# Reading mutations in a minibinder against a Chloroflexota DUF4263 protein

The target is a DUF4263 domain-containing protein from a Chloroflexota bacterium, possibly just one domain of it. Its site combines helices, strands and loops, with hydrophobic patches bordered by charged residues.

Target sequence: MATHPSMNDFFQQLDKWRHFPAFPLEARSEVFFALFLPTVLEAHFKIGIKPQIIPQFPLKQESEGEEEDYNLFDKVDFFALSNNDECAFLIELKTDMKSRRSDQDDYLTNAIGKGMCRILHDFKEMSKSKNDKRARQKYFHMAHALSEFGLIGLPSNLKDTMYAAHSQGVYELIDDICILRSPELKVVYVQPYQSDEDKCGDKRFSYIYFDEFADIVESQGDMGGLFAGYLRKWIEDPAKSPPR

Starting minibinder, 75 residues: RRRDDDDDDDDRRFRRSYLFFRFLPFLFEKSGGKRPSKLSDEDLEEALRLYFTFEENPVDDDEDLDDAFERFARR

Backbone model:
């Protein structure tokens, strides 16, 4: 019915608000990137991509004291896997080039150096360090997704234990998680455009710019056409004056 | 140096990311195990409105997040 706001009205508000100080366009638009990300990765890399992705994937931080602290992590916006299980992707989304930070480049470079086996080991240890029920629920869903990918094997009743037992039973089940695969790891930035620093930066990163993203998704239904149009607008720096 | 685990904003961020984890499988179920982009525009709009409605509504600190999501996902 025509009595409620259209998705075009929603995107018009995001496009207006992105010019406001501290507006979190990245967080508010992240779900739209997630909807099309498997299709865009497939087109860019010319490899089949599994339709499910994992948002907010944790990478363990390296502590300054060299002691392992599995409570400190960085979040990567998305994790994806190729259909043939050979390539895993860590994807960072930027909707404002000023939000690009060198410390993000550092932990993504470190992730490539560690490799997927160590990252899955770290995930397992990070899961054991979660004393908060809500954090454990997040790690349970992440573990289930990794198991659906065939990267880890889970004990059969992990969900019930994550809800019922506070600490002791959970540790025992988490220790039973086994690592099954270690695909090659790639890092992808999804961002508005190429910066000068990207030209001189780490060549192990791949880039998908908003113009390419838009070109791929504009044929993906009415939602894809709508999102593509706004992606092209969002190439411009949000610090500019709002459009009239 | 602190990344994510420091205060109420960090807890709110955990809650939002957990909802996102639950929302993507919900979309895959609605699409019959295909990519969410296969949903009709009407189904996508309904699902996205659910997502943003839940994101904007408070959840008690002691509430089970799976129960909270199921409450909003069921009509």
């Amino acid at each position: 019915m025509a009595t409620h706001p259209s998705m075009n009205d929603f995107f018009q508000q995001l496009d207006k608000w992105r010019h406001f100080p501290a507006f979190p366009l990245e967080a508010r638009s992240e779900v739209f990137f997630a909807l099309f990300l498997p299709t865009v990765l497939e087109a860019h890399f010319k490899i089949g991509i599994k339709p499910q992705i994992i948002p907010q994937f944790p990478l363990k931080q390296e502590s300054e004291g060299e002691e392992e602290d599995y409570n400190l992590f960085d979040k990567v916006d998305f994790f994806a896997l190729s259909n043939n299980d050979e390539c895993a992707f860590l994807i960072e989304l930027k909707t404002d080039m000023k939000s690009r930070r060198s410390d993000q480049d550092d932990y993504l470079t470190n992730a490539i150096g560690k490799g997927m086996c160590r990252i899955l080991h770290d995930f397992k240890e990070m899961s054991k360090s979660k004393n908060d029920k809500r954090a454990r629920q997040k790690y349970f869903h992440m573990a289930h997704a990794l198991s659906e990918f065939g990267l880890i094997g889970l004990p059969s009743n992990l969900k019930d234990t994550m809800y019922a037992a506070h600490s002791q039973g959970v540790y025992e089940l988490i220790d039973d998680i086994c690592i099954l695969r270690s695909p090659e790891l790639k890092v992808v930035y999804v961002q508005p455009y190429q910066s000068d620093e990207d030209k001189c930066g780490d060549k192990r990163f791949s880039y998908i710019y908003f113009d390419e993203f838009a070109d791929i998704v504009e044929s993906q239904g009415d939602m894809g056409g709508l999102f593509a149009g706004y992606l092209r607008k969002w190439i411009e720096d949000p610090a500019k004056s709002p459009p009239r | 140096r602190r990344r994510d685990d420091d205060d109420d904003d960090d807890d709110r961020r955990f809650r939002r990311s957990y909802l996102f984890f639950r929302f993507l499988p919900f979309l895959f179920e609605k699409s019959g195990g295909k990519r969410p982009s296969k949903l009709s525009d009407e189904d996508l709009e309904e699902a996205l409105r659910l997502y943003f409605t839940f994101e904007e509504n408070p959840v008690d600190d002691d509430e089970d997040l799976d129960d909270a999501f199921e409450r909003f996902a069921r009509r």

All structures and outcomes here are computed, and none is measured in an experiment. Every mutation is in the binder, and each mutant is built on and compared with the best design so far, called the reference.

## Arg35Tyr + Asp62Phe

Problem: Is the effect of this pair on affinity positive, negative or null?

Solution: Strongly positive, by prediction. In a binder loop, Tyr35 trades arginine's salt bridge with target Glu42 for a hydrogen bond, keeps the bond to the target's Ile49 backbone, and lies against target Pro38, Thr39, Glu42, Ile49 and Pro51. In helix 3, Phe62 rests on target Arg134, which the aspartate only grazed. Either ring could contribute, and this mutant becomes the reference.

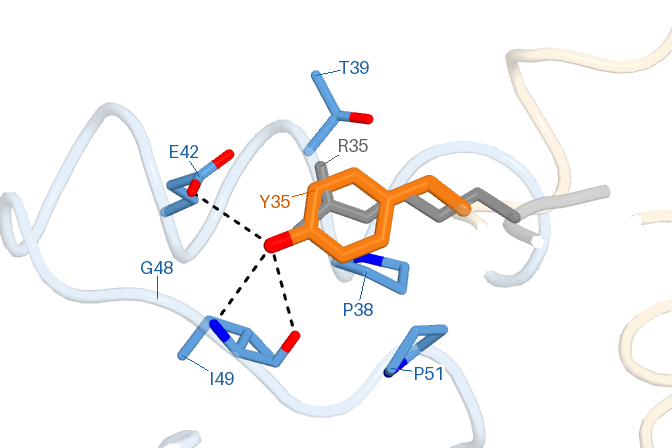
Arg35Tyr near target Pro38, Thr39, Glu42, Ile49 and Pro51, with the old side chain gray, the new one orange and target residues blue. These views use one predicted model apiece and draw its polar contacts as dashes; the discussion ignores those that don't recur across predictions.

## Tyr18Trp + Phe21Tyr + Glu63Val

Problem: Can you tell whether these mutations damage the interface?

Solution: Yes, predicted binding suffers. In helix 1, Trp18 loses tyrosine's packing on target Lys138 and hydrogen bond to target His141. Tyr21 bonds to the backbone of target Pro55 and Gln56 but leaves His141 and Met142, perhaps a poor trade. Position 63 has no steady contact either way. The reference stays.

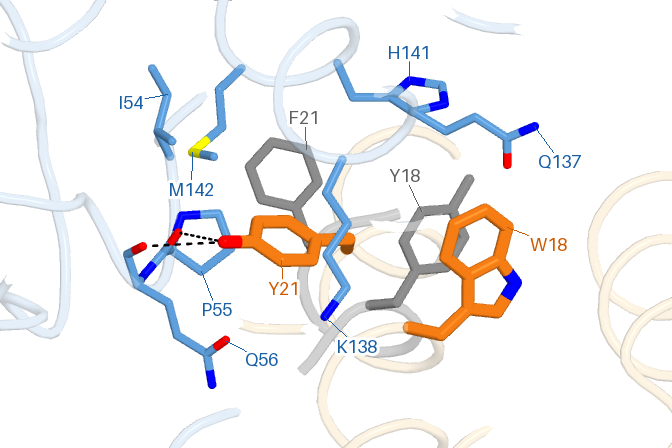
Phe21Tyr and Tyr18Trp beside target Pro55, Gln56, Lys138, His141 and Met142.

## Pro36Trp + Phe52Val + Phe62Asp

Problem: What do you predict for target engagement?

Solution: Probably much weaker engagement, and the mutant is dropped. No reliable bound structure emerges, so only the old contacts offer clues. Phe52 in helix 2 covers target Phe10, Val31 and Phe32, a patch valine may be too small to fill. The mutant also removes the ring beside target Arg134 and replaces a rigid loop proline with a bulky residue.

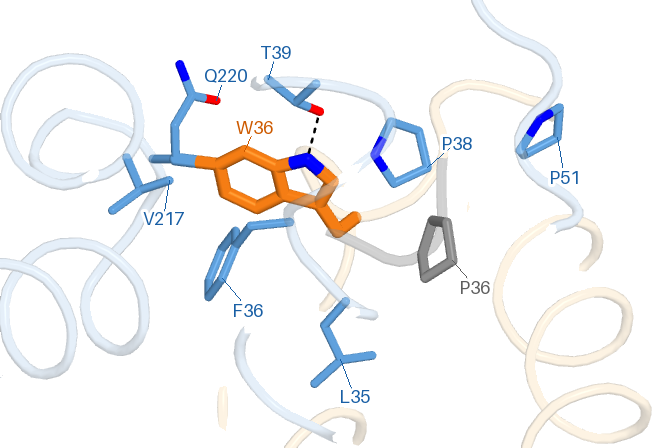
Pro36Trp with target Leu35, Phe36, Pro38 and Pro51.

## Phe21Leu

Problem: Does this mutation raise affinity, lower it or leave it alone?

Solution: It raises predicted affinity. Leu21 touches the same target residues as phenylalanine: Pro55, Lys138, His141 and Met142. Elsewhere, binder Phe14 gains contact with target Lys138, and binder Pro36 with target Leu35. A smaller hydrophobic side chain may let the binder settle more comfortably. This is the new reference.

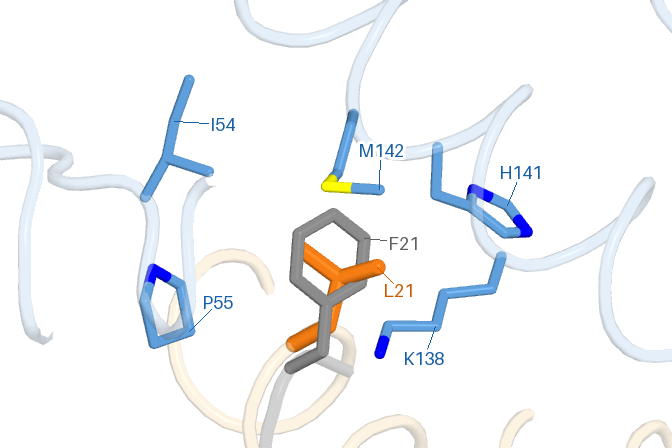
Phe21Leu among target Ile54, Pro55, Lys138, His141 and Met142.

## Asp41Phe + Glu55Ile + Asp60Ser

Problem: Would you expect these mutations to harm the interface?

Solution: Yes, binding is expected to suffer. In helix 2, Phe41 removes a like-charge pairing with target Asp222 and adds packing, but gives up hydrogen bonds to the backbone of target Asp222 and Met223. Ile55 loses the salt bridge to target Arg28, while position 60 remains without steady contact. The polar losses plausibly outweigh the gains, and the reference holds.

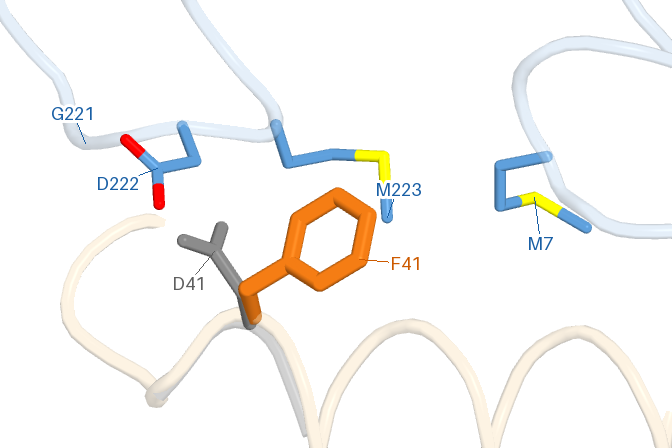
Asp41Phe next to target Met7, Gly221, Asp222 and Met223.

## Arg3Met + Asp11Tyr + Phe20Tyr

Problem: What consequence do you foresee for engagement?

Solution: A large predicted weakening, so nothing carries forward. Residue 3 shifts from target Leu72 to Phe73, and Tyr11 leans on target Arg134. In helix 1, Tyr20 keeps target Glu30, Val31 and Pro55 but loses Ala34 and Phe78. Its hydroxyl may be unwelcome in this mostly nonpolar spot, though the three changes cannot be separated.

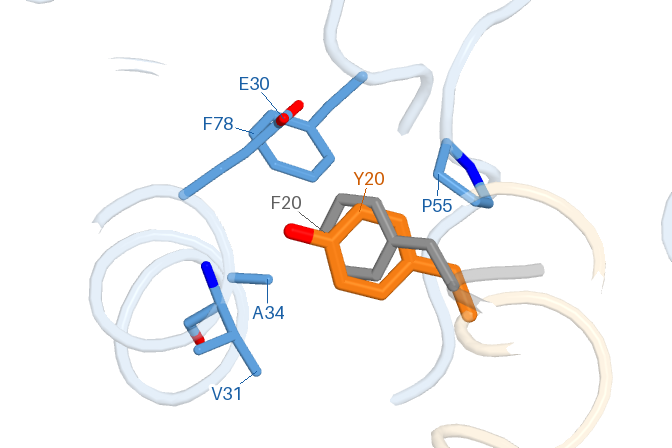
Phe20Tyr with target Glu30, Val31, Ala34, Pro55 and Phe78.

## Phe14Glu + Tyr18Arg + Phe23Ala

Problem: Is the effect on affinity positive, negative or null?

Solution: Strongly negative in the prediction, which finds no trustworthy binding pose. Three aromatic residues leave helix 1 together: Phe14 from target Arg134, Ala135 and Lys138, Tyr18 from target Gln137, Lys138 and His141, and Phe23 from target Val31. Two charges and a methyl group probably cannot replace that packing. The reference stays.

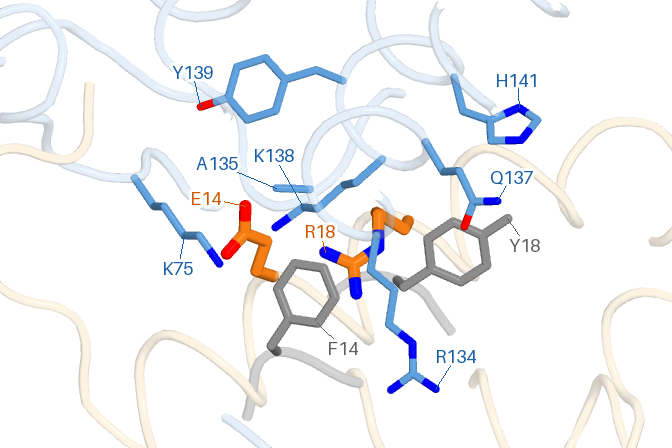
Tyr18Arg and Phe14Glu laid onto the reference pose, near target Arg134, Ala135, Gln137, Lys138 and His141.

## Gly33Ala + Tyr35Phe + Phe62Tyr

Problem: Can you tell whether this set damages the interface?

Solution: Yes, modelled binding suffers badly, and the set is discarded. Without a hydroxyl, Phe35 loses both hydrogen bonds and touches only target Glu42 and Pro51, suggesting that the polar tip anchors this loop. Ala33 loses glycine's faint contact with target Pro51, and Tyr62 still meets target Arg134. Binder Tyr18 also loses its contacts, so the damage may be shared.

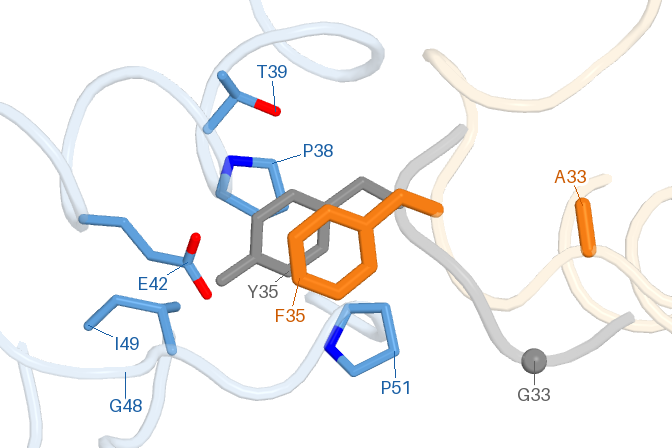
Tyr35Phe and Gly33Ala near target Pro38, Thr39, Glu42, Ile49 and Pro51.

## Phe14Val + Phe62Met

Problem: How do you predict target engagement responds?

Solution: It probably weakens. Val14 still touches target Arg134 but no longer reaches Ala135 or Lys138, and Met62 fails to hold the ring's contact with that same arginine. Both changes thin the packing along one target helix, a likely cause. The reference is unchanged.

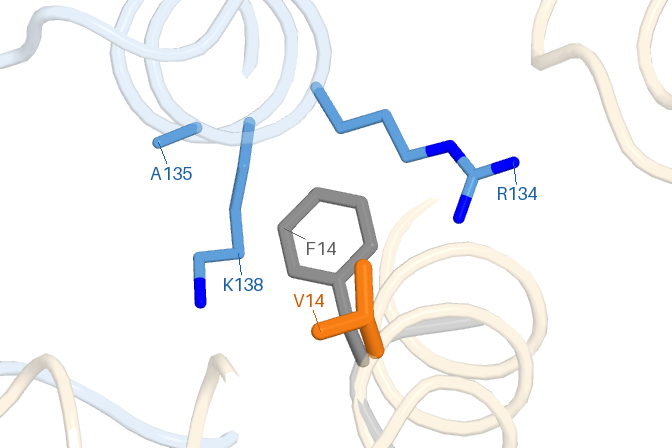
Phe14Val beside target Arg134, Ala135 and Lys138.

## Tyr35Arg + Asp60Tyr + Asp61Thr

Problem: Does affinity rise, fall or hold?

Solution: Predicted affinity falls, and the reference stays. Arg35 restores the salt bridge with target Glu42 and still bonds to the target's Ile49 backbone, but packs less widely, losing Thr39 and Ile49. Loop positions 60 and 61 have no steady contact before or after. This supports tyrosine at 35 without isolating it.

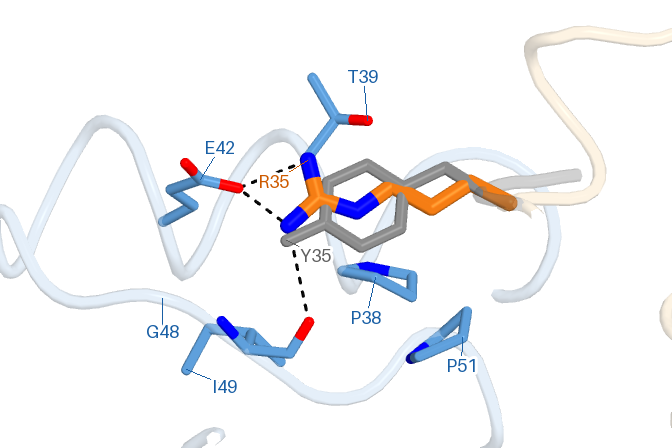
Tyr35Arg with target Pro38, Thr39, Glu42, Ile49 and Pro51.

## Tyr35Trp + Asp66Glu

Problem: Would you say this pair harms the interface?

Solution: Yes, predicted binding suffers greatly. Trp35 retains only target Pro38 and Pro51 and makes neither of tyrosine's hydrogen bonds. Residue 66 in helix 3 merely brushes target His141 in either form. A larger ring seems no substitute for a well-placed hydroxyl, and neither mutation is kept.

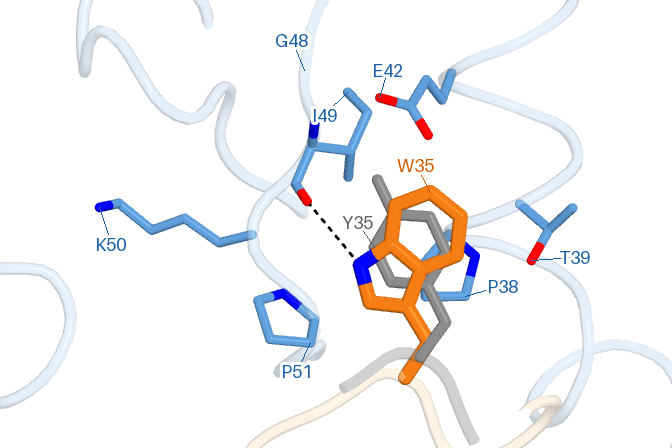
Tyr35Trp near target Pro38, Thr39, Glu42, Ile49 and Pro51.

## Phe28Tyr + Arg49Gln

Problem: What do you predict for engagement?

Solution: Probably little change. In helix 1, Tyr28 keeps target Pro51 but leaves Gln52, while Gln49 in helix 2 touches target His4 just as arginine does. Binder Tyr18 loses its hydrogen bond to target His141, so that bond appears dispensable here. The reference remains.

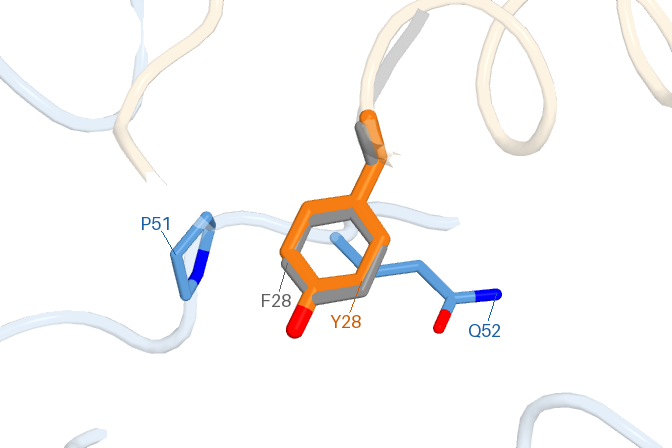
Phe28Tyr beside target Pro51 and Gln52.

## Glu55Arg + Asp61Tyr

Problem: Is the effect on affinity positive, negative or null?

Solution: The computed effect is strongly negative, and the pair is dropped. Arg55 replaces a salt bridge to target Arg28 with two neighboring positive charges, while position 61 still makes no steady contact. Repulsion is the likeliest explanation, although binder Phe14 and Tyr18 also lose some packing.

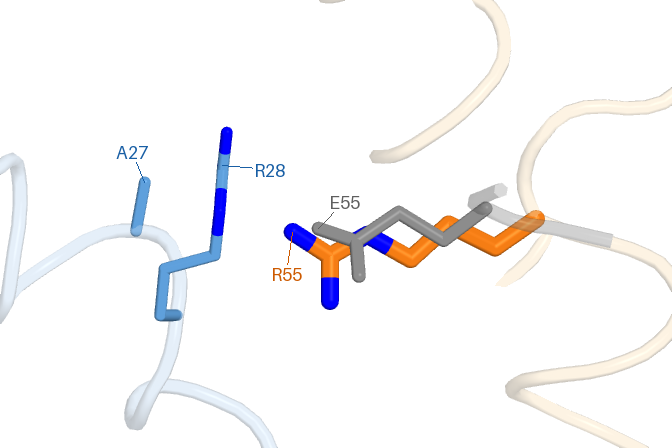
Glu55Arg next to target Ala27 and Arg28.

## Phe20Leu

Problem: Can you tell whether this mutation damages the interface?

Solution: No, predicted binding roughly holds, and the reference keeps Phe20. Leu20 retains target Glu30, Val31 and Pro55 but loses Ala34 and Phe78. Tyr20 loses the same two contacts, so their loss alone is unlikely to explain that earlier mutant's decline. Its hydroxyl or its companion mutations are better suspects.

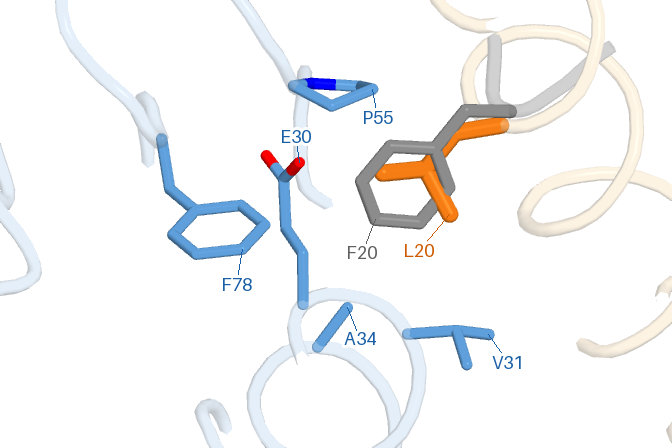
Phe20Leu among target Glu30, Val31, Ala34, Pro55 and Phe78.

## Phe14Leu + Phe28Val + Glu56Asp

Problem: What consequence do you predict for target engagement?

Solution: Probably stronger engagement, making this the reference. All three smaller residues keep their target partners: Leu14 meets Arg134, Ala135 and Lys138, Val28 meets Pro51 and Gln52, and Asp56 forms a salt bridge with Arg28. Binder Phe62 also reaches target Gln137. Such similar contacts do not clearly explain the gain or single out one mutation.

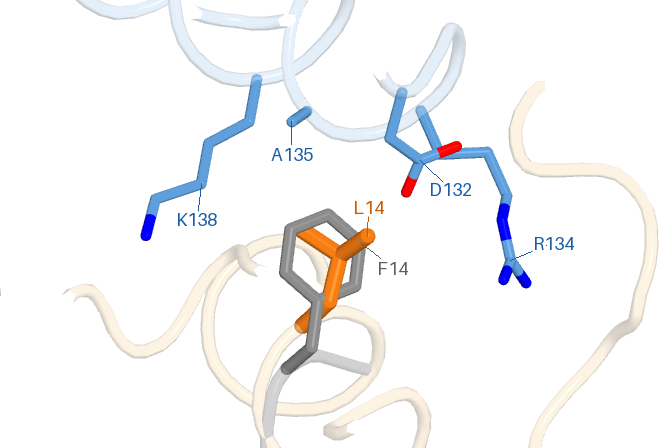
Phe14Leu with target Asp132, Arg134, Ala135 and Lys138.

## What this target wants from a binder

The best design carries Phe14Leu + Phe21Leu + Phe28Val + Arg35Tyr + Glu56Asp + Asp62Phe. It is predicted to bind far better than the start, with a confidently modelled interface.

Final sequence: RRRDDDDDDDDRRLRRSYLFLRFLPFLVEKSGGKYPSKLSDEDLEEALRLYFTFEDNPVDDFEDLDDAFERFARR

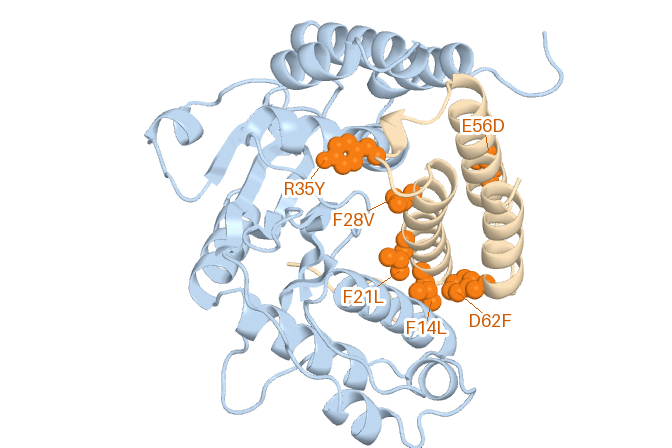
The final complex, with the target pale blue, the binder pale orange and side chains that differ from the start as orange spheres.

On binder helix 1, the predictions favor hydrophobic residues that fit without excess bulk: leucine at 14 and 21, phenylalanine or leucine at 20, and valine at 28, with Tyr18 against target Lys138 and His141. In the loop, they favor tyrosine at 35, which both packs and hydrogen-bonds around target Glu42 and Ile49.

On helix 2, the favored design covers target Val31 and Phe32 with Leu48 and Phe52, bonds to the target backbone through Asp41, and faces target Arg28 with acids at 55 and 56. On helix 3, it sets Phe62 against target Arg134.

The predictions argue against stripping the packing from helix 1, shrinking Phe52, adding hydroxyls at 20 or 21, putting phenylalanine or tryptophan at 35, and pointing a positive charge at target Arg28. These warnings are inferences, since each comes from mutants with several changes.